# Shaping a minibinder against profilin

The target is profilin from Dinophyceae: MAEEANWDNTLEEWLITEGFCCAAGLAQGADGMFYAAAPAAEEAGWGIIFKDDHEEDIMQDDDSTKKVTINEPSALKQVAETGSAPASGLWLGGHKYRVVQKDMAFESGEHTFAWILGAMPKKGVHIVRTPNGQIIAALYDEEKSQTSGNCKRVVLAFAEYLAGMGY

The starting minibinder: SAAEAFRRAARRVEAFRRRLHRQGEYKGNPLAREFAEAAIYFLPLDPFLSTEAKRRRYRRAMGRNIDPDEVLQEVLEEVLRLMAEVQAQ

Computed backbone of the complex, before any changes:
Amino acid sequence: MAEEANWDNTLEEWLITEGFCCAAGLAQGADGMFYAAAPAAEEAGWGIIFKDDHEEDIMQDDDSTKKVTINEPSALKQVAETGSAPASGLWLGGHKYRVVQKDMAFESGEHTFAWILGAMPKKGVHIVRTPNGQIIAALYDEEKSQTSGNCKRVVLAFAEYLAGMGY
Amino acid sequence: SAAEAFRRAARRVEAFRRRLHRQGEYKGNPLAREFAEAAIYFLPLDPFLSTEAKRRRYRRAMGRNIDPDEVLQEVLEEVLRLMAEVQAQ
């Protein structure tokens, strides 16, 4: 329906169309659950940014591994609130990102955001929490000639837009 | 219909929330702030839960069998209660 595409289309226009990000999502801060994703066509963004609960082998301090069920929304919520991933990691779309930079009081324009950068080889995610609790996740892929810097710039511009509407 | 009533309520909630926000409305008014926080939670849920595909994704992500219509109704009832209290001030 056209109603469900409103936020999907907004994400697409701000973050995807000019090629700065390969995928993006909007989630509620209260539960970390995405409610919008881009690219919107054929739910392509959903397939990139989100995976249902999945089991992963997580290395323990004693070098053993343990099967852990990953709930991606709960990890996203924790990172957006605290800047720290759970021991099992930050997972988006079945891929693990390591938090490499953060500023939980990032000033941009007239607003203050939580900003977190997660990375894996050749890919990264900028996560921004707006003043009233929306979480933006914007992914870049160096193999598509996207850069962390450009992704950060457009995701923060979008975050300022949301904050200006009281989100 | 019930869907039309839900959408009308959502439009009223958003219109009132935007007015309070535009007017700098939360200073000295903790009830208005509580309303706005609840409304901000509610408004994205309507587009998210509007199709069966999105409802299935929500259930899978939460890792439990929940009824998305029940979630929407509970949140809407709370938001409307808060809106009425702010308007009565």

Every structure and outcome here is a model's prediction rather than an experimental result.

## Helix 2 and the target's aromatic patch

The first mutant is I40->H, in binder helix 2. The starting design has no reliable pose, so I40 has no known partners. The mutant's predicted binding is weaker than the start's. It also lacks a pose, leaving no contacts to explain why.

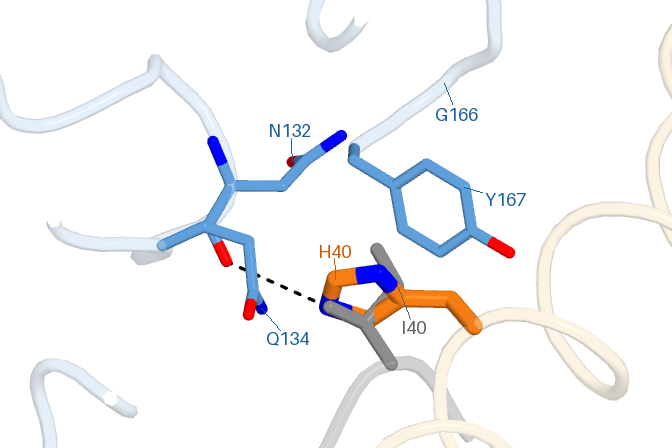
I40->H near target N132, Q134 and Y167, with the old side chain gray, the new one orange and target residues blue. These views use one predicted model apiece and draw its polar contacts as dashes; the description keeps to bonds found in a majority of the models.

Next is P47->Y, further along the same unplaced helix. In a word, the prediction is better, and this becomes the incumbent. The binder now has a defined pose: Y47 lies against target N6, W7 and D8 and hydrogen-bonds to N6 and D8. Tyrosine probably anchors it by offering a broad ring and a hydroxyl, both of which proline lacks.

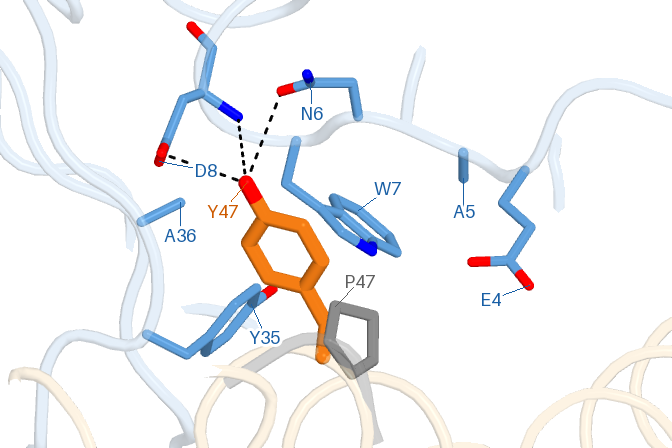
P47->Y beside target N6, W7 and D8.

P44->H and F48->A come together. P44 rests on target Q28 and Y35, and F48 on target M33, Y35 and W46. The predicted verdict is a greatly improved binder, and both mutations stay. H44 hydrogen-bonds to target W7, Y35 and Q134 and packs against them and Y167, while A48 still touches Y35. Elsewhere, binder R17 gains a hydrogen bond to target Y167. Histidine may suit this mix of rings and polar groups, and alanine may let the helix settle, but their contributions can't be separated.

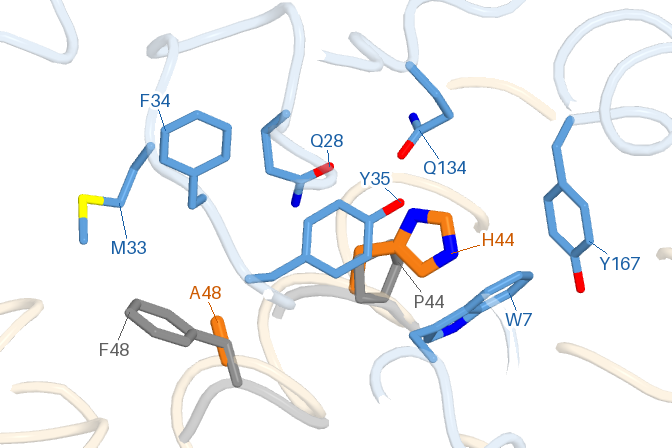
P44->H and F48->A among target W7, M33, Y35 and Q134.

## Polar side chains across the helices

R12->E reverses a charge in helix 1, where R12 makes no lasting contact with profilin. The modelled complex shows essentially unchanged binding, so R12 stays. E12 finds no partner either, which likely explains the indifference.

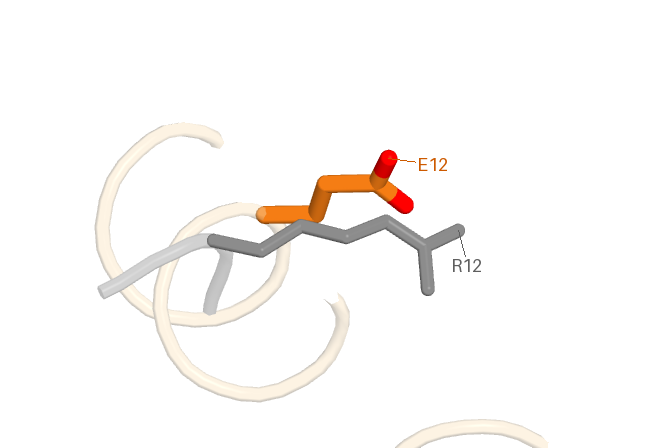
R12->E, with no target residue close enough to draw.

E37->Q removes a charge from a helix 2 residue that only grazes target N132. This mutant probably binds no differently from the incumbent, and is set aside. Q37 brushes target P131 and N132, apparently too lightly to matter.

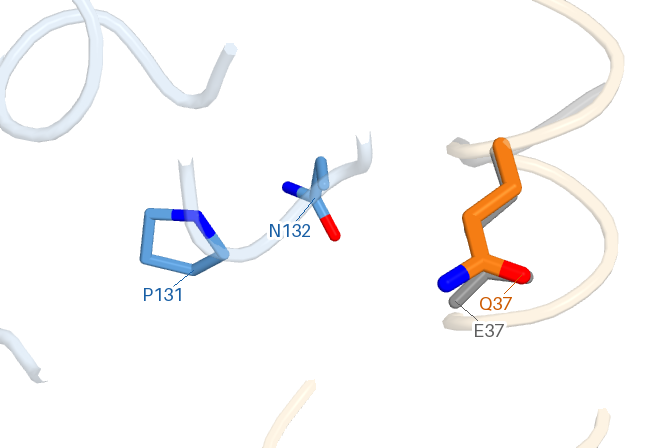
E37->Q near target P131 and N132.

The next mutant combines Y41->M, R57->E and R60->K. Y41 packs on target Q28 and A30, and its backbone hydrogen-bonds to Q28. In helix 3, R57 lies against target M33, W46 and F50 and forms a salt bridge with E43, while R60 pairs with target D52. Together the mutations sharply lower predicted affinity and are dropped. No dependable pose remains. Putting a glutamate opposite the target's acidic E43 is a plausible culprit, though any of the three could contribute.

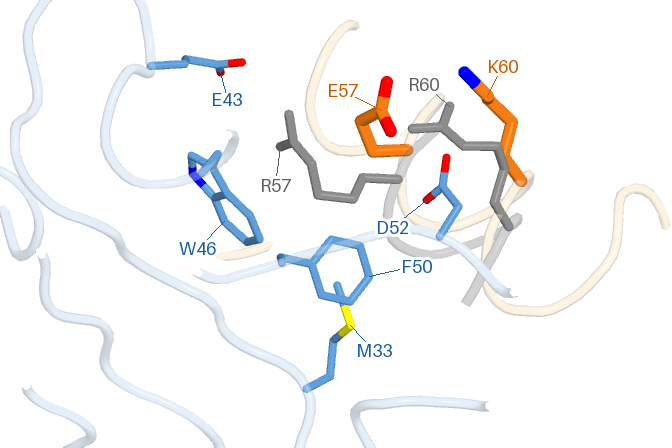
R57->E and R60->K laid onto the earlier design's pose, near target E43, W46, F50 and D52.

R17->K alters a helix 1 residue that packs on target Y167 and hydrogen-bonds to both Y167 and the M165 backbone. Predicted binding is weaker than the incumbent's, so R17 stays. K17 keeps the packing and the backbone bond but loses the bond to Y167. Arginine's branched tip can probably bridge the two partners in a way lysine's single amine cannot.

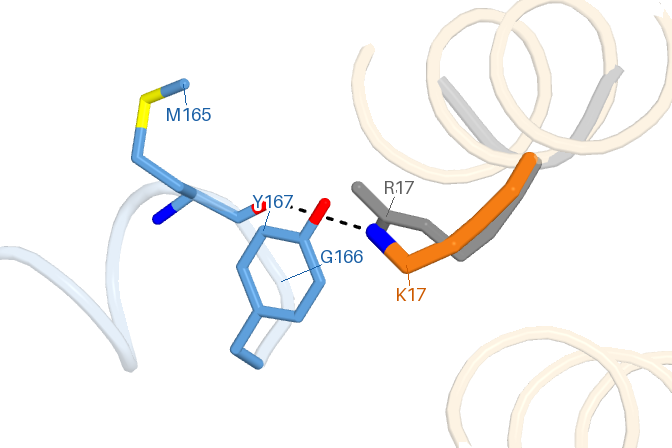
R17->K beside target M165, G166 and Y167.

## The edges of the interface

Y41->E replaces the ring that rests on target Q28 and A30. The prediction comes out neutral, and Y41 remains. E41 only skims Q28, and binder H21 loses its hydrogen bond to the target's G166 backbone. Those contacts appear dispensable, which also points suspicion toward helix 3 in the earlier triple mutant.

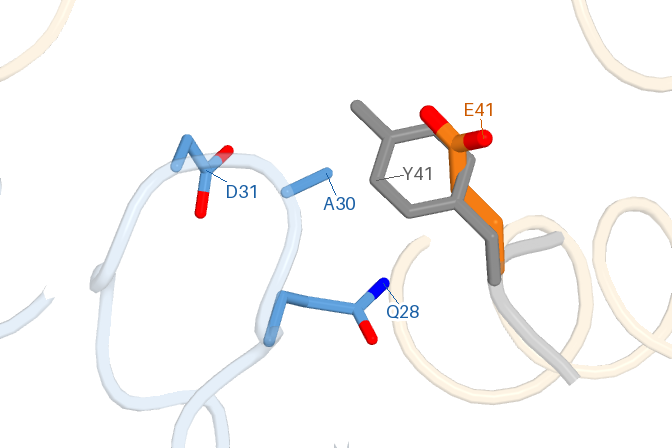
Y41->E near target Q28, A30 and D31.

A36->Q lengthens a binder helix 2 residue that has no steady partner. The computed verdict is an improved binder, and the mutant takes over as incumbent. Q36 just reaches target N132 and G166. A polar amide may suit this edge, but such faint contacts don't really explain the gain.

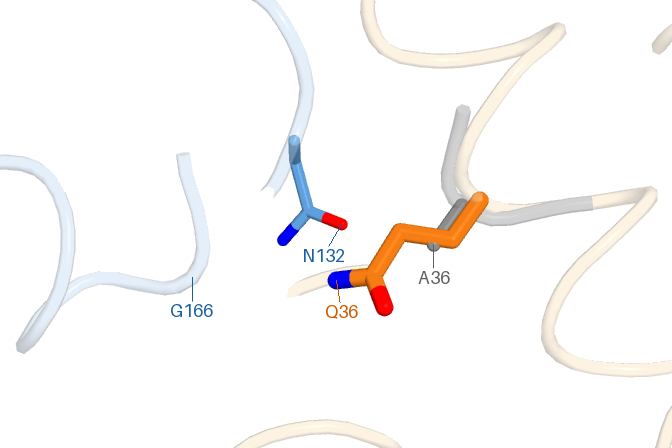
Binder A36->Q near target N132 and G166.

K54->R modifies a helix 3 lysine that hardly reaches target D8. Modelled binding is about the same, and the incumbent keeps its place. R54 does form a salt bridge with D8, but a charge pair must compete with water and may bring little net benefit.

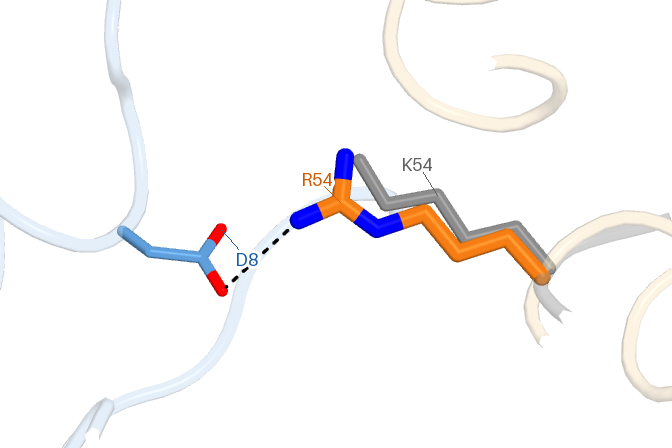
K54->R beside target D8.

## Along helix 2 and into helix 3

L45->N and Y47->N arrive as a pair. L45 lightly touches target Q28. Y47 packs along target A5 through D8, plus Y35 and A36, and hydrogen-bonds to D8 and the backbone of W7 and D8. This mutant is expected to be a much weaker binder and is discarded. It has no convincing pose. Losing Y47 is the likelier cause, since asparagine is too small to cover that surface, although the mutation isn't isolated.

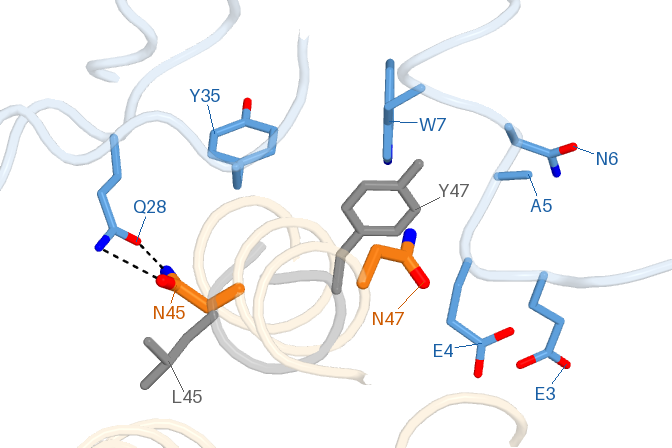
Y47->N and L45->N near target N6, W7, Q28 and Y35.

I40->F enlarges a side chain now nestled against target N132 and Y167. The mutation lowers predicted affinity and is not kept. F40 touches the same partners and binder Q36 gains a hydrogen bond to N132, but H44 loses its bond to target Y35. The ring may nudge the helix out of position. Histidine also fared worse here, suggesting limited room for rings.

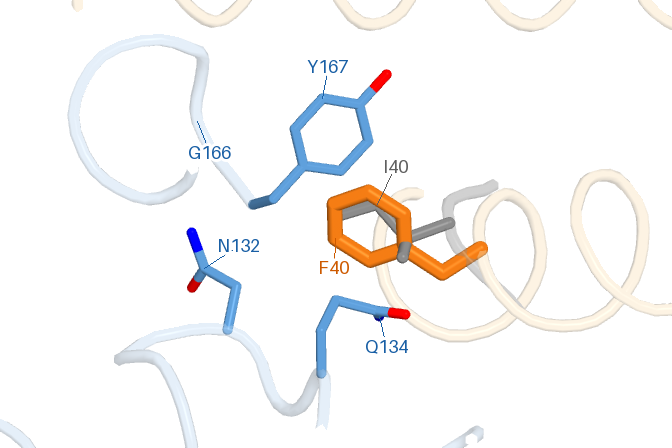
I40->F among target N132, Q134 and Y167.

A61->Y changes a helix 3 alanine that touches target M33 and hydrogen-bonds through its backbone to target N71. Predicted binding is about as strong as the incumbent's, so alanine stays. Y61 spreads over target M33, F50, N71 and P73, with a hydrogen bond to N71, but binder R57 comes away from M33 and F50. The ring seems to trade one set of contacts for another.

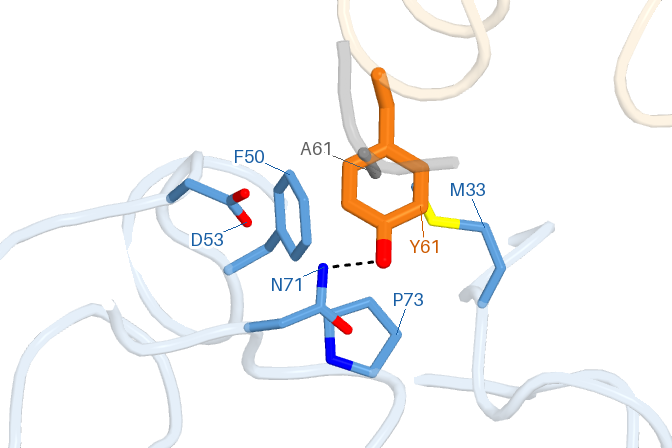
A61->Y against target M33, F50, N71 and P73.

H44->A, Y47->P and N65->D are made together. H44 packs on target W7, Q28, Y35 and Q134, hydrogen-bonding to Y35 and Q134. Y47 grips the target stretch around W7 and D8, while N65, in a binder loop, has no steady contact. The prediction is far worse, and the incumbent stands. The pose dissolves, most likely because both helix 2 rings are gone, though the blame can't be divided.

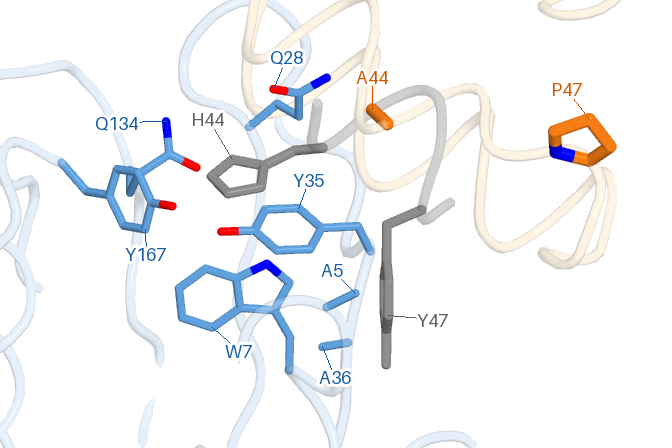
Y47->P and H44->A laid onto the earlier design's pose, near target W7, Y35 and Q134.

Another mutant combines I40->T, K54->R and A61->Q. I40 sits on target N132 and Y167, K54 grazes D8, and A61 meets M33 and N71. The computed verdict is an improved binder, and all three are kept. T40 packs on target Q134 and Y167, and R54 pairs with D8. Q61 lies across target M33, F34, F50 and P73 and hydrogen-bonds to the F34 backbone. Binder Y41 gains a hydrogen bond to target D31, while R57 leaves M33 and F50 and Y47 stops packing on D8. Since K54->R was neutral alone, compact threonine or glutamine's backbone bond may matter more, but neither is isolated.

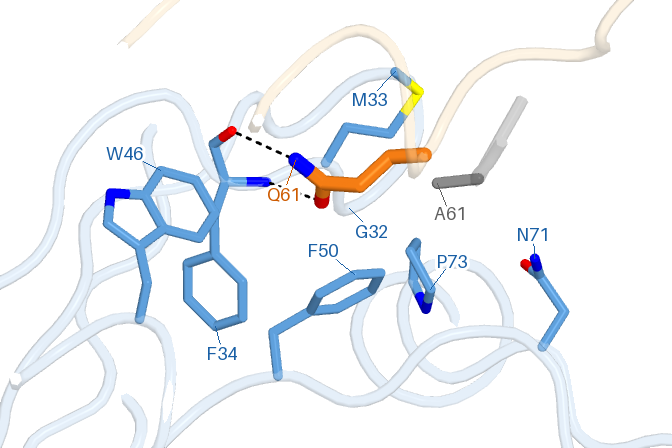
A61->Q among target M33, F34, F50 and P73.

## The whole interface

That last mutant is the best overall, with a confident modelled interface and far better predicted binding than the start. It carries A36->Q, I40->T, P44->H, Y47 in place of proline, F48->A, K54->R and A61->Q.

The final sequence: SAAEAFRRAARRVEAFRRRLHRQGEYKGNPLAREFQEAATYFLHLDYALSTEARRRRYRRQMGRNIDPDEVLQEVLEEVLRLMAEVQAQ

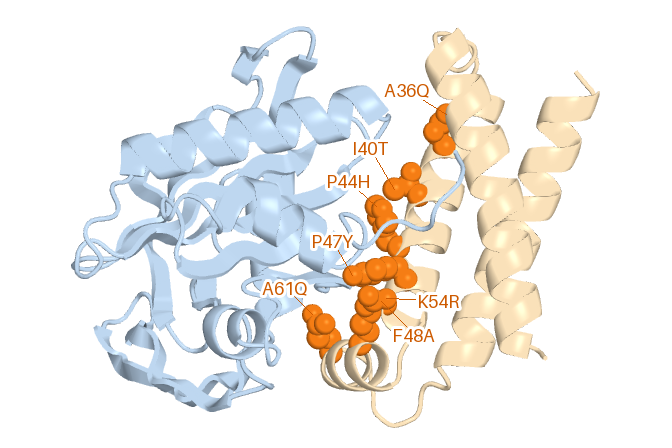
The final complex, with the target pale blue, the binder pale orange and side chains that differ from the start as orange spheres.

## What this profilin wants

The predictions favor an interface centered on rings that can also hydrogen-bond: tyrosine at binder position 47, against target N6, W7 and D8, and histidine at 44, against target W7, Y35 and Q134. The best design pairs these with a small alanine at 48. Arginine beats lysine at binder position 17, where it links target M165 and Y167.

Around that core, the predictions favor glutamine at binder position 36 and, as part of a combination, threonine at 40 and glutamine at 61. Arginines at binder 57 and 60 look worth keeping opposite target E43 and D52, though they were only changed as part of a group. Binder positions 12, 37, 41 and 54 tolerate the single swaps tried.

The changes to avoid are bulky rings at 40, loss of the rings at 44 and 47, and probably a negative charge at 57.